The starting design is a 124-residue nanobody, modelled against a mostly helical face of an anti-anti-sigma factor from Jatrophihabitans endophyticus. Nothing here comes from experiment: the structures and the effects on binding are all computational predictions.

The target: MPPYPSLDPPRRFVLDPEIAEGDVDGDGVRVARVGGELDYVVTPRLRGDLLDRVDGAATLVLDLSEVTLLSAAAMEMLLAVDVLGTARGCEVRIVAGTRAVRRPLTLTGLDERLRLFDSLDAARRG

The starting nanobody: QVKLEESGGGLVQAGGSLRLSCAASERLNDDDEVAWFRQAPGAEREFVAVINLNDGKAYYADSVKGRFTISRDNAKVTVYLQMNNLKREDTAVYFCAVIKTSDRRAGFRPKAYWGQGTQVTVSS

Co-folded model of the target and the binder:
Amino acid sequence: MPPYPSLDPPRRFVLDPEIAEGDVDGDGVRVARVGGELDYVVTPRLRGDLLDRVDGAATLVLDLSEVTLLSAAAMEMLLAVDVLGTARGCEVRIVAGTRAVRRPLTLTGLDERLRLFDSLDAARRG
Amino acid sequence: QVKLEESGGGLVQAGGSLRLSCAASERLNDDDEVAWFRQAPGAEREFVAVINLNDGKAYYADSVKGRFTISRDNAKVTVYLQMNNLKREDTAVYFCAVIKTSDRRAGFRPKAYWGQGTQVTVSS
């Protein structure tokens, strides 16, 4: 039985471990699914979790299809993960197929810097 | 290999300014990016700013937007971080990193080269 966390995060944060055993496919692609509201409270822990998934993968696909709110803190976290991931030899691809995710990225201009895809299938193909 | 040297750190009062420099041992390529990170004692290294050397487009961590400006010289040997309106939470060791996209081959990922860091301390 895993230890209980000291405090559960709000329902607005879910790091979905949809990645199967072995996490990385034959092309070195790992998928991490994230859902809920991504605000400043949850982003520090999420950043660390995502950077852990960068290690050992040639490509990390961040599937944000279930994200309902993408705060400024979360957008900064995505940029930081992208820059640090690249520095470690891991390309980061982001599934941003919903308005809740795409609109704030467009308004801030981060859509021009991050590698965005409309679907998981598109992100897997690159 | 590219060697990087940070300078310009020091002790400054809150509300003050500093300019950090990141000097490369050789001219950097147009497709390269340079990023600044910082690390406070006991904390993980935190993204601060990144600039694309070709077009000069820059992106910032939310905590520093409007106060910090990253820029590059015309010779693309030195990148600067102008830090204004400094706060106590800006106290950290600041590192620059060059992300070499010009070394990219088909199927290879870009690599980063890091400096050794320069201390910035903001006092009340």

Numbering runs sequentially along each chain, with no antibody scheme. The binder's framework residues Phe37, Phe47 and Trp114 cover the target's Leu79, Ala80, Val83 and Leu84, while CDR3 lies over the target's Thr86, Ala87 and neighbouring loops. Salt bridges join the binder's Glu33, Glu44 and Lys57 to the target's Arg113, Arg47 and Glu112, respectively. Each step mutates the baseline, meaning the best design so far.

Is A112F better, worse or the same for binding? Far worse, by prediction. The binder's Ala112, in CDR3, rests against the target's Ala87. Phenylalanine also reaches Val83 and Thr86, but the backbone hydrogen bond between the binder's Asp62 and the target's Glu76 disappears. The ring may shift the whole nanobody to make room for itself.

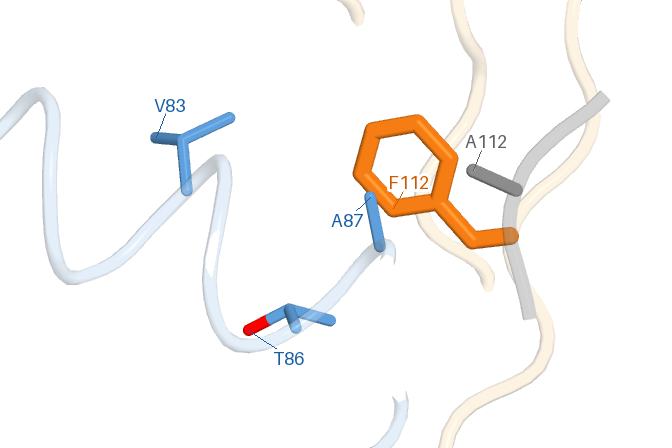
A112F beside the target's Val83, Thr86 and Ala87, with the old side chain gray, the new one orange and target residues blue. Dashes in these pictures mark polar contacts in a single prediction; a bond that most other predictions lack is treated as absent in the text.

Does K57H bind more or less avidly than the baseline? Less avidly, the model says. Lys57 in CDR2 pairs with the target's Glu112, whereas histidine finds no lasting partner. Being shorter and mostly uncharged, it is probably a poor substitute in a salt bridge.

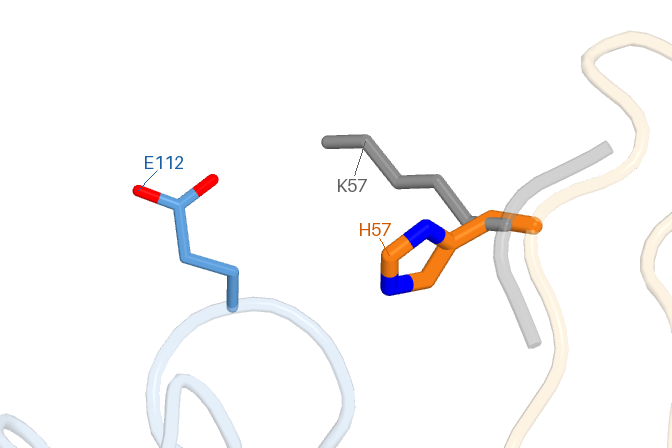
K57H and the target's Glu112.

If we make E33D, do we lose affinity? Yes, predicted affinity falls sharply. Aspartate at this CDR1 position keeps the salt bridge to the target's Arg113, but the binder's Phe47 leaves Leu79, its Tyr59 leaves Arg113, and its Asp62 hydrogen bond goes. New contacts elsewhere, including a bridge from the binder's Lys65 to Glu76, do not compensate. The shorter acid may hold its partner only by pulling the interface out of register.

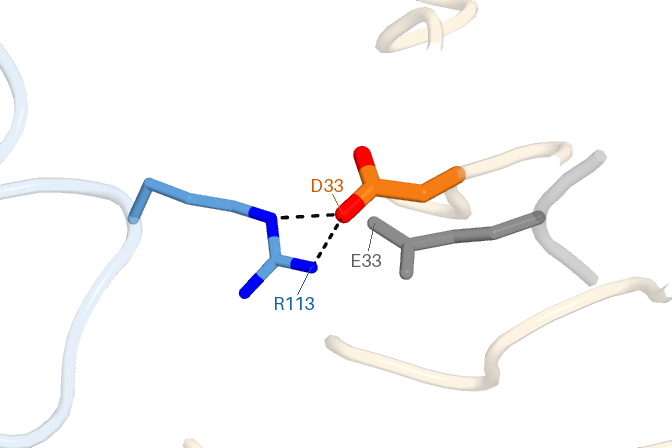
E33D and the target's Arg113.

Does A35L with Y59G gain or lose affinity? It is predicted to lose a great deal. In the baseline, Ala35 in CDR1 grazes the target's Val83, and Tyr59 in CDR2 leans on the target's Leu110 and Arg113. The variant cannot be placed reliably. Removing the ring or crowding position 35 could each be responsible.

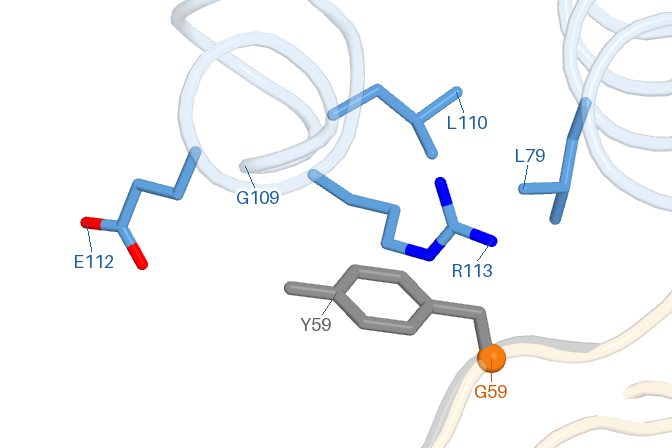
Y59G overlaid on the baseline's pose, near the target's Leu79, Leu110 and Arg113.

Any binding benefit from I99Y? None; it is a large predicted liability. Ile99 in CDR3 sits against the target's Thr86, and with tyrosine there the model settles on no convincing arrangement. A long, rigid ring may simply not fit so close to the helix.

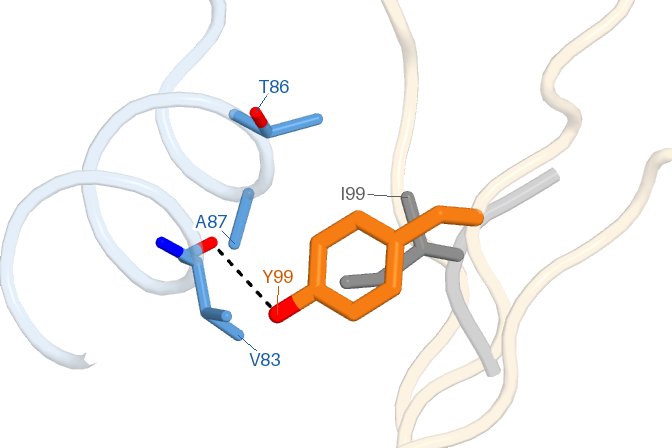
I99Y with the target's Val83, Thr86 and Ala87.

Does Y59Q favour binding or disfavour it? The prediction disfavours it. Glutamine keeps tyrosine's contact with the target's Leu110 and picks up Leu79, but lets go of Arg113, and the binder's Asp62 hydrogen bond is lost. A flexible amide probably supports the arginine less well than a flat aromatic face.

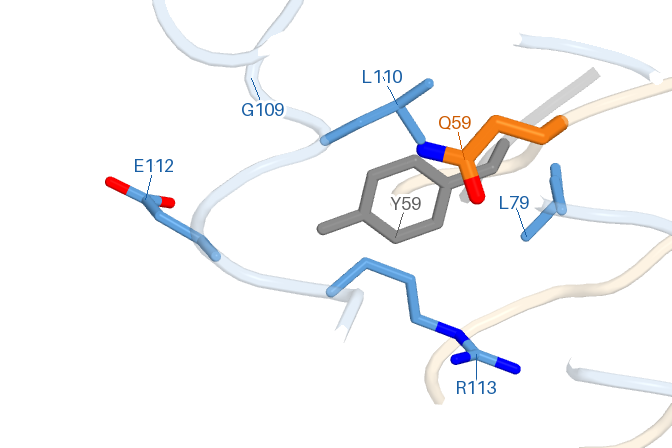
Y59Q among the target's Leu79, Leu110 and Arg113.

How does K57Q with A112K compare with the baseline? Its computed binding is far worse. One mutation removes the charge that pairs with the target's Glu112, and the other puts a long, charged chain where alanine met the target's Ala87. No dependable pose emerges, and either change could be the cause.

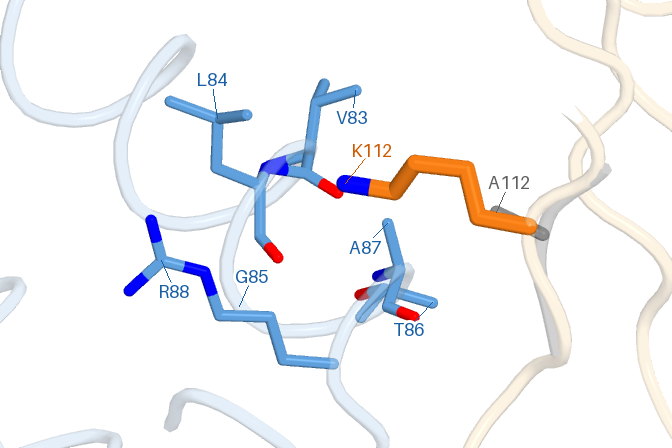
A112K overlaid on the baseline's pose, beside the target's Val83, Thr86 and Ala87.

Is Y59S a more or less avid binder? Much less avid, as modelled. Serine touches the target's Leu79 but reaches neither Leu110 nor Arg113. It fares worse than glutamine, which suggests that this position needs enough side chain to span the gap.

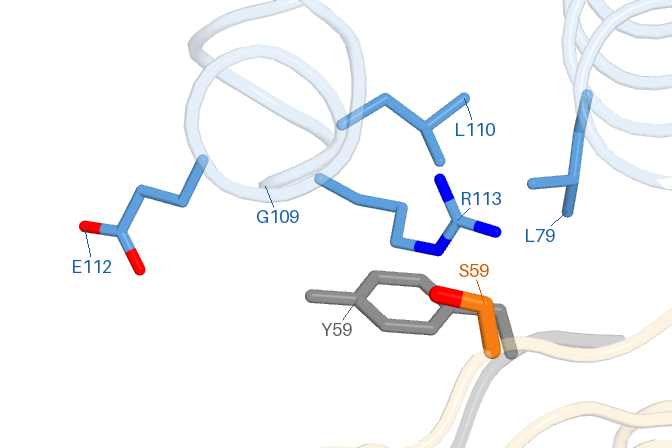
Y59S with the target's Leu79, Leu110 and Arg113.

Do A35G and R109Y together cost affinity? Yes, predicted affinity drops. Glycine gives up alanine's light touch on the target's Val83. In CDR3, Arg109 lies against the target's loop residues Ala58 and Gly89, and tyrosine retains only Ala58. Both sites lose contact, so the cost cannot be assigned to one.

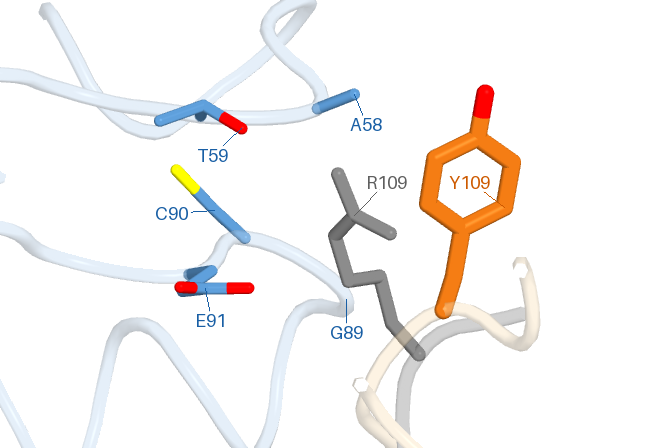
R109Y near the target's Ala58, Gly89 and Glu91.

Is affinity gained or lost with Y59H and A112L? Lost, and heavily, in the prediction. A smaller, more polar ring replaces the tyrosine on the target's Leu110 and Arg113, while a bulkier residue replaces the alanine facing Ala87. The complex no longer models with confidence. Both changes echo earlier losses, but their shares are unknown.

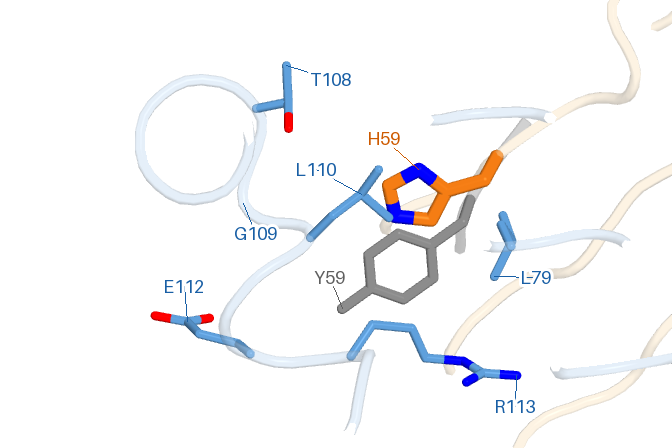
Y59H near the target's Leu79, Leu110 and Arg113.

Is there any benefit from A35I with P110G? No, the pair is a predicted liability. Isoleucine makes fuller contact with the target's Val83 than alanine does. But where CDR3's Pro110 presses on the target's Thr86, glycine only skims Thr86 and Gly89, and the binder's Asp62 hydrogen bond goes too. A looser loop or extra bulk at 35 might explain the result.

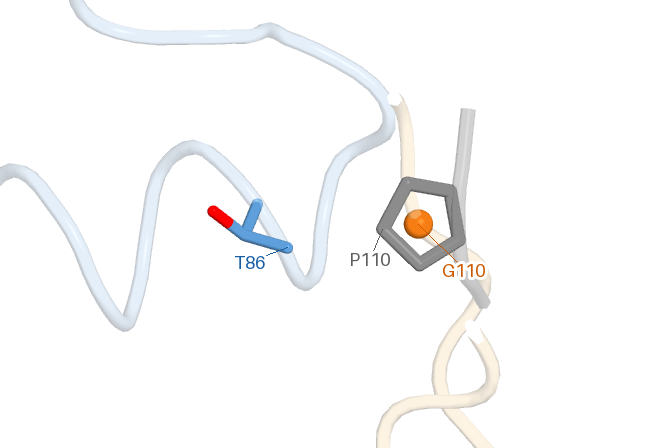
P110G and the target's Thr86.

Does Y59W with R109Y favour binding? It disfavours it, according to the model. Tryptophan keeps the target's Leu110 and Arg113 and adds Leu79, while tyrosine at 109 loses Ala58 and only brushes Gly89. Both variants containing R109Y fall behind, which casts suspicion on it, but tryptophan's own effect stays unresolved.

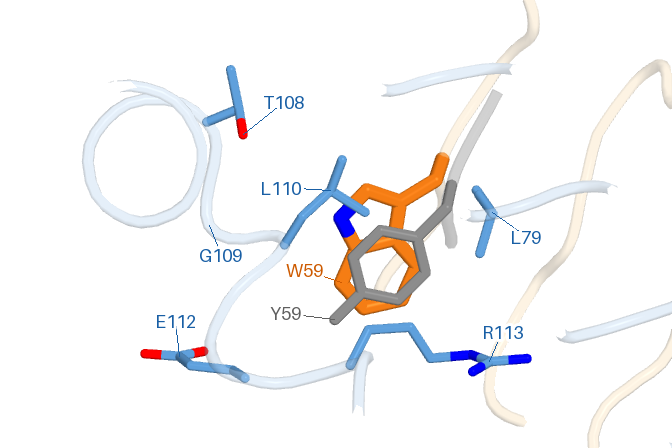
Y59W against the target's Leu79, Leu110 and Arg113.

Is K111S better, worse or the same? Better, by prediction. Lys111 in CDR3 has no steady partner, and serine only lightly meets the target's Thr86 and Ala87. Further along the loop, however, the binder's Arg104 gains a salt bridge with Glu91, on a target strand. Trimming the lysine may let CDR3 settle more comfortably. K111S joins the baseline.

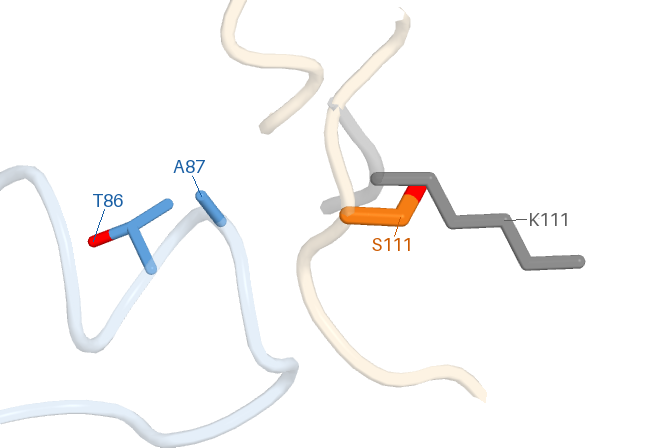
K111S beside the target's Thr86 and Ala87.

Does I99V with P110T bind more or less avidly? Less avidly, the calculation indicates. In the new baseline, Ile99 spans the target's Val83, Thr86 and Ala87, but valine reaches only Thr86. Threonine weakens proline's hold on Thr86 and Gly89, and the binder's Arg104 loses its bridge to Glu91. Proline's stiffness may matter, though neither replacement for it is tested alone.

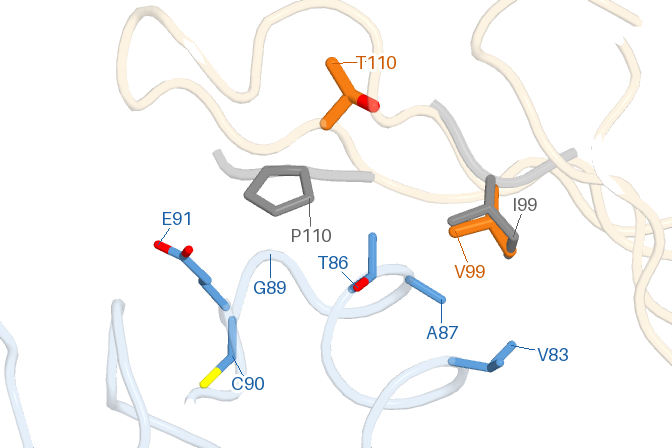
I99V and P110T with the target's Val83, Thr86, Ala87 and Gly89.

If we make I99T and S111E, do we lose affinity? No, predicted affinity stays about level. Threonine, branched like isoleucine, keeps the target's Thr86 and Ala87 while giving up Val83. Glutamate drops serine's faint contacts, and the binder's Arg104 no longer nestles against Glu91. The changes may each be tolerated or may offset one another, and neither is carried forward.

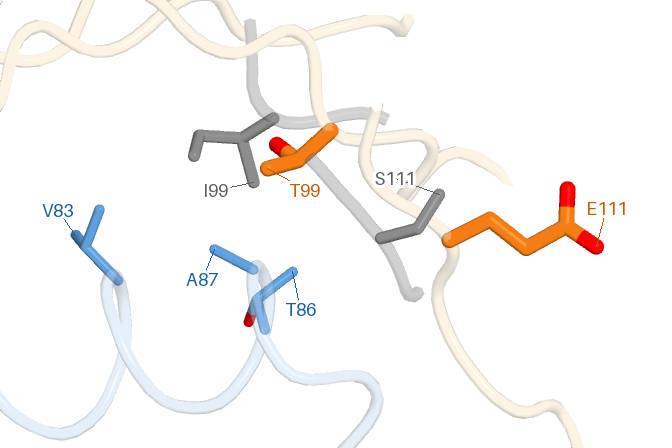
I99T and S111E near the target's Val83, Thr86 and Ala87.

Does S102G with D103G gain or lose affinity? It gains, in the model. Neither CDR3 position holds onto the target before or after. The binder's Arg104 actually leaves Glu91 and comes near the target's like-charged Arg113, so the contacts do not explain the gain. Glycines might relieve strain in the loop. Both mutations enter the baseline.

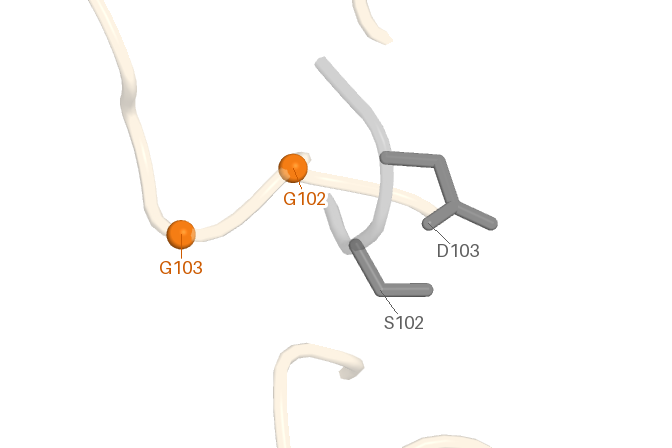
S102G and D103G, with no target residue close enough to be drawn.

The best design overall therefore carries S102G, D103G and K111S. It has a confidently modelled interface and is predicted to bind far better than the start.

Its sequence: QVKLEESGGGLVQAGGSLRLSCAASERLNDDDEVAWFRQAPGAEREFVAVINLNDGKAYYADSVKGRFTISRDNAKVTVYLQMNNLKREDTAVYFCAVIKTGGRRAGFRPSAYWGQGTQVTVSS

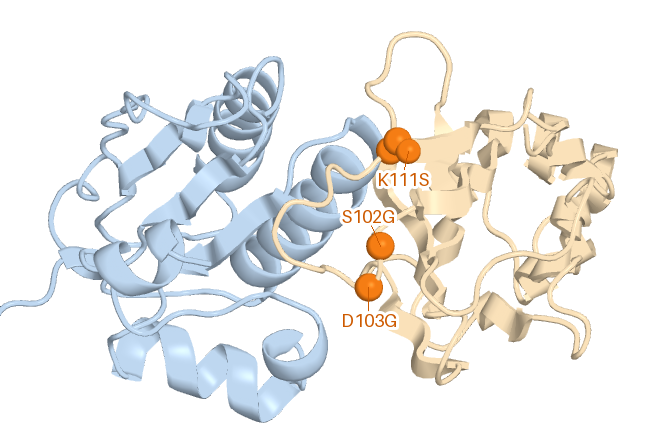
The final complex, with the target pale blue, the binder pale orange and the side chains changed from the start as orange spheres.

So what does this target want? The predictions favour a hydrophobic cover for its Leu79, Ala80, Val83 and Leu84, supplied by the binder's Phe37, Phe47, Val50 and Trp114, although none of these is mutated here. Around the target's Glu112 and Arg113, they favour long, oppositely charged partners, the binder's Lys57 and Glu33, with an aromatic Tyr59 alongside. The binder's Asp62 hydrogen bond to Glu76 also persists in the best design and goes missing in several weaker ones.

Against the target's Thr86 and Ala87, the models prefer compact side chains: a branched residue at binder position 99, alanine at 112 and probably proline at 110. Arg109 seems worth keeping for the target's Ala58 and Gly89. Avoid aromatic bulk at 99 or 112, a shortened acid at 33, loss of the charge at 57 and small or polar replacements at 59. The predicted gains come from trimming CDR3 side chains that had no steady grip on the target, at 111 and jointly at 102 and 103, while leaving the main contact residues in place.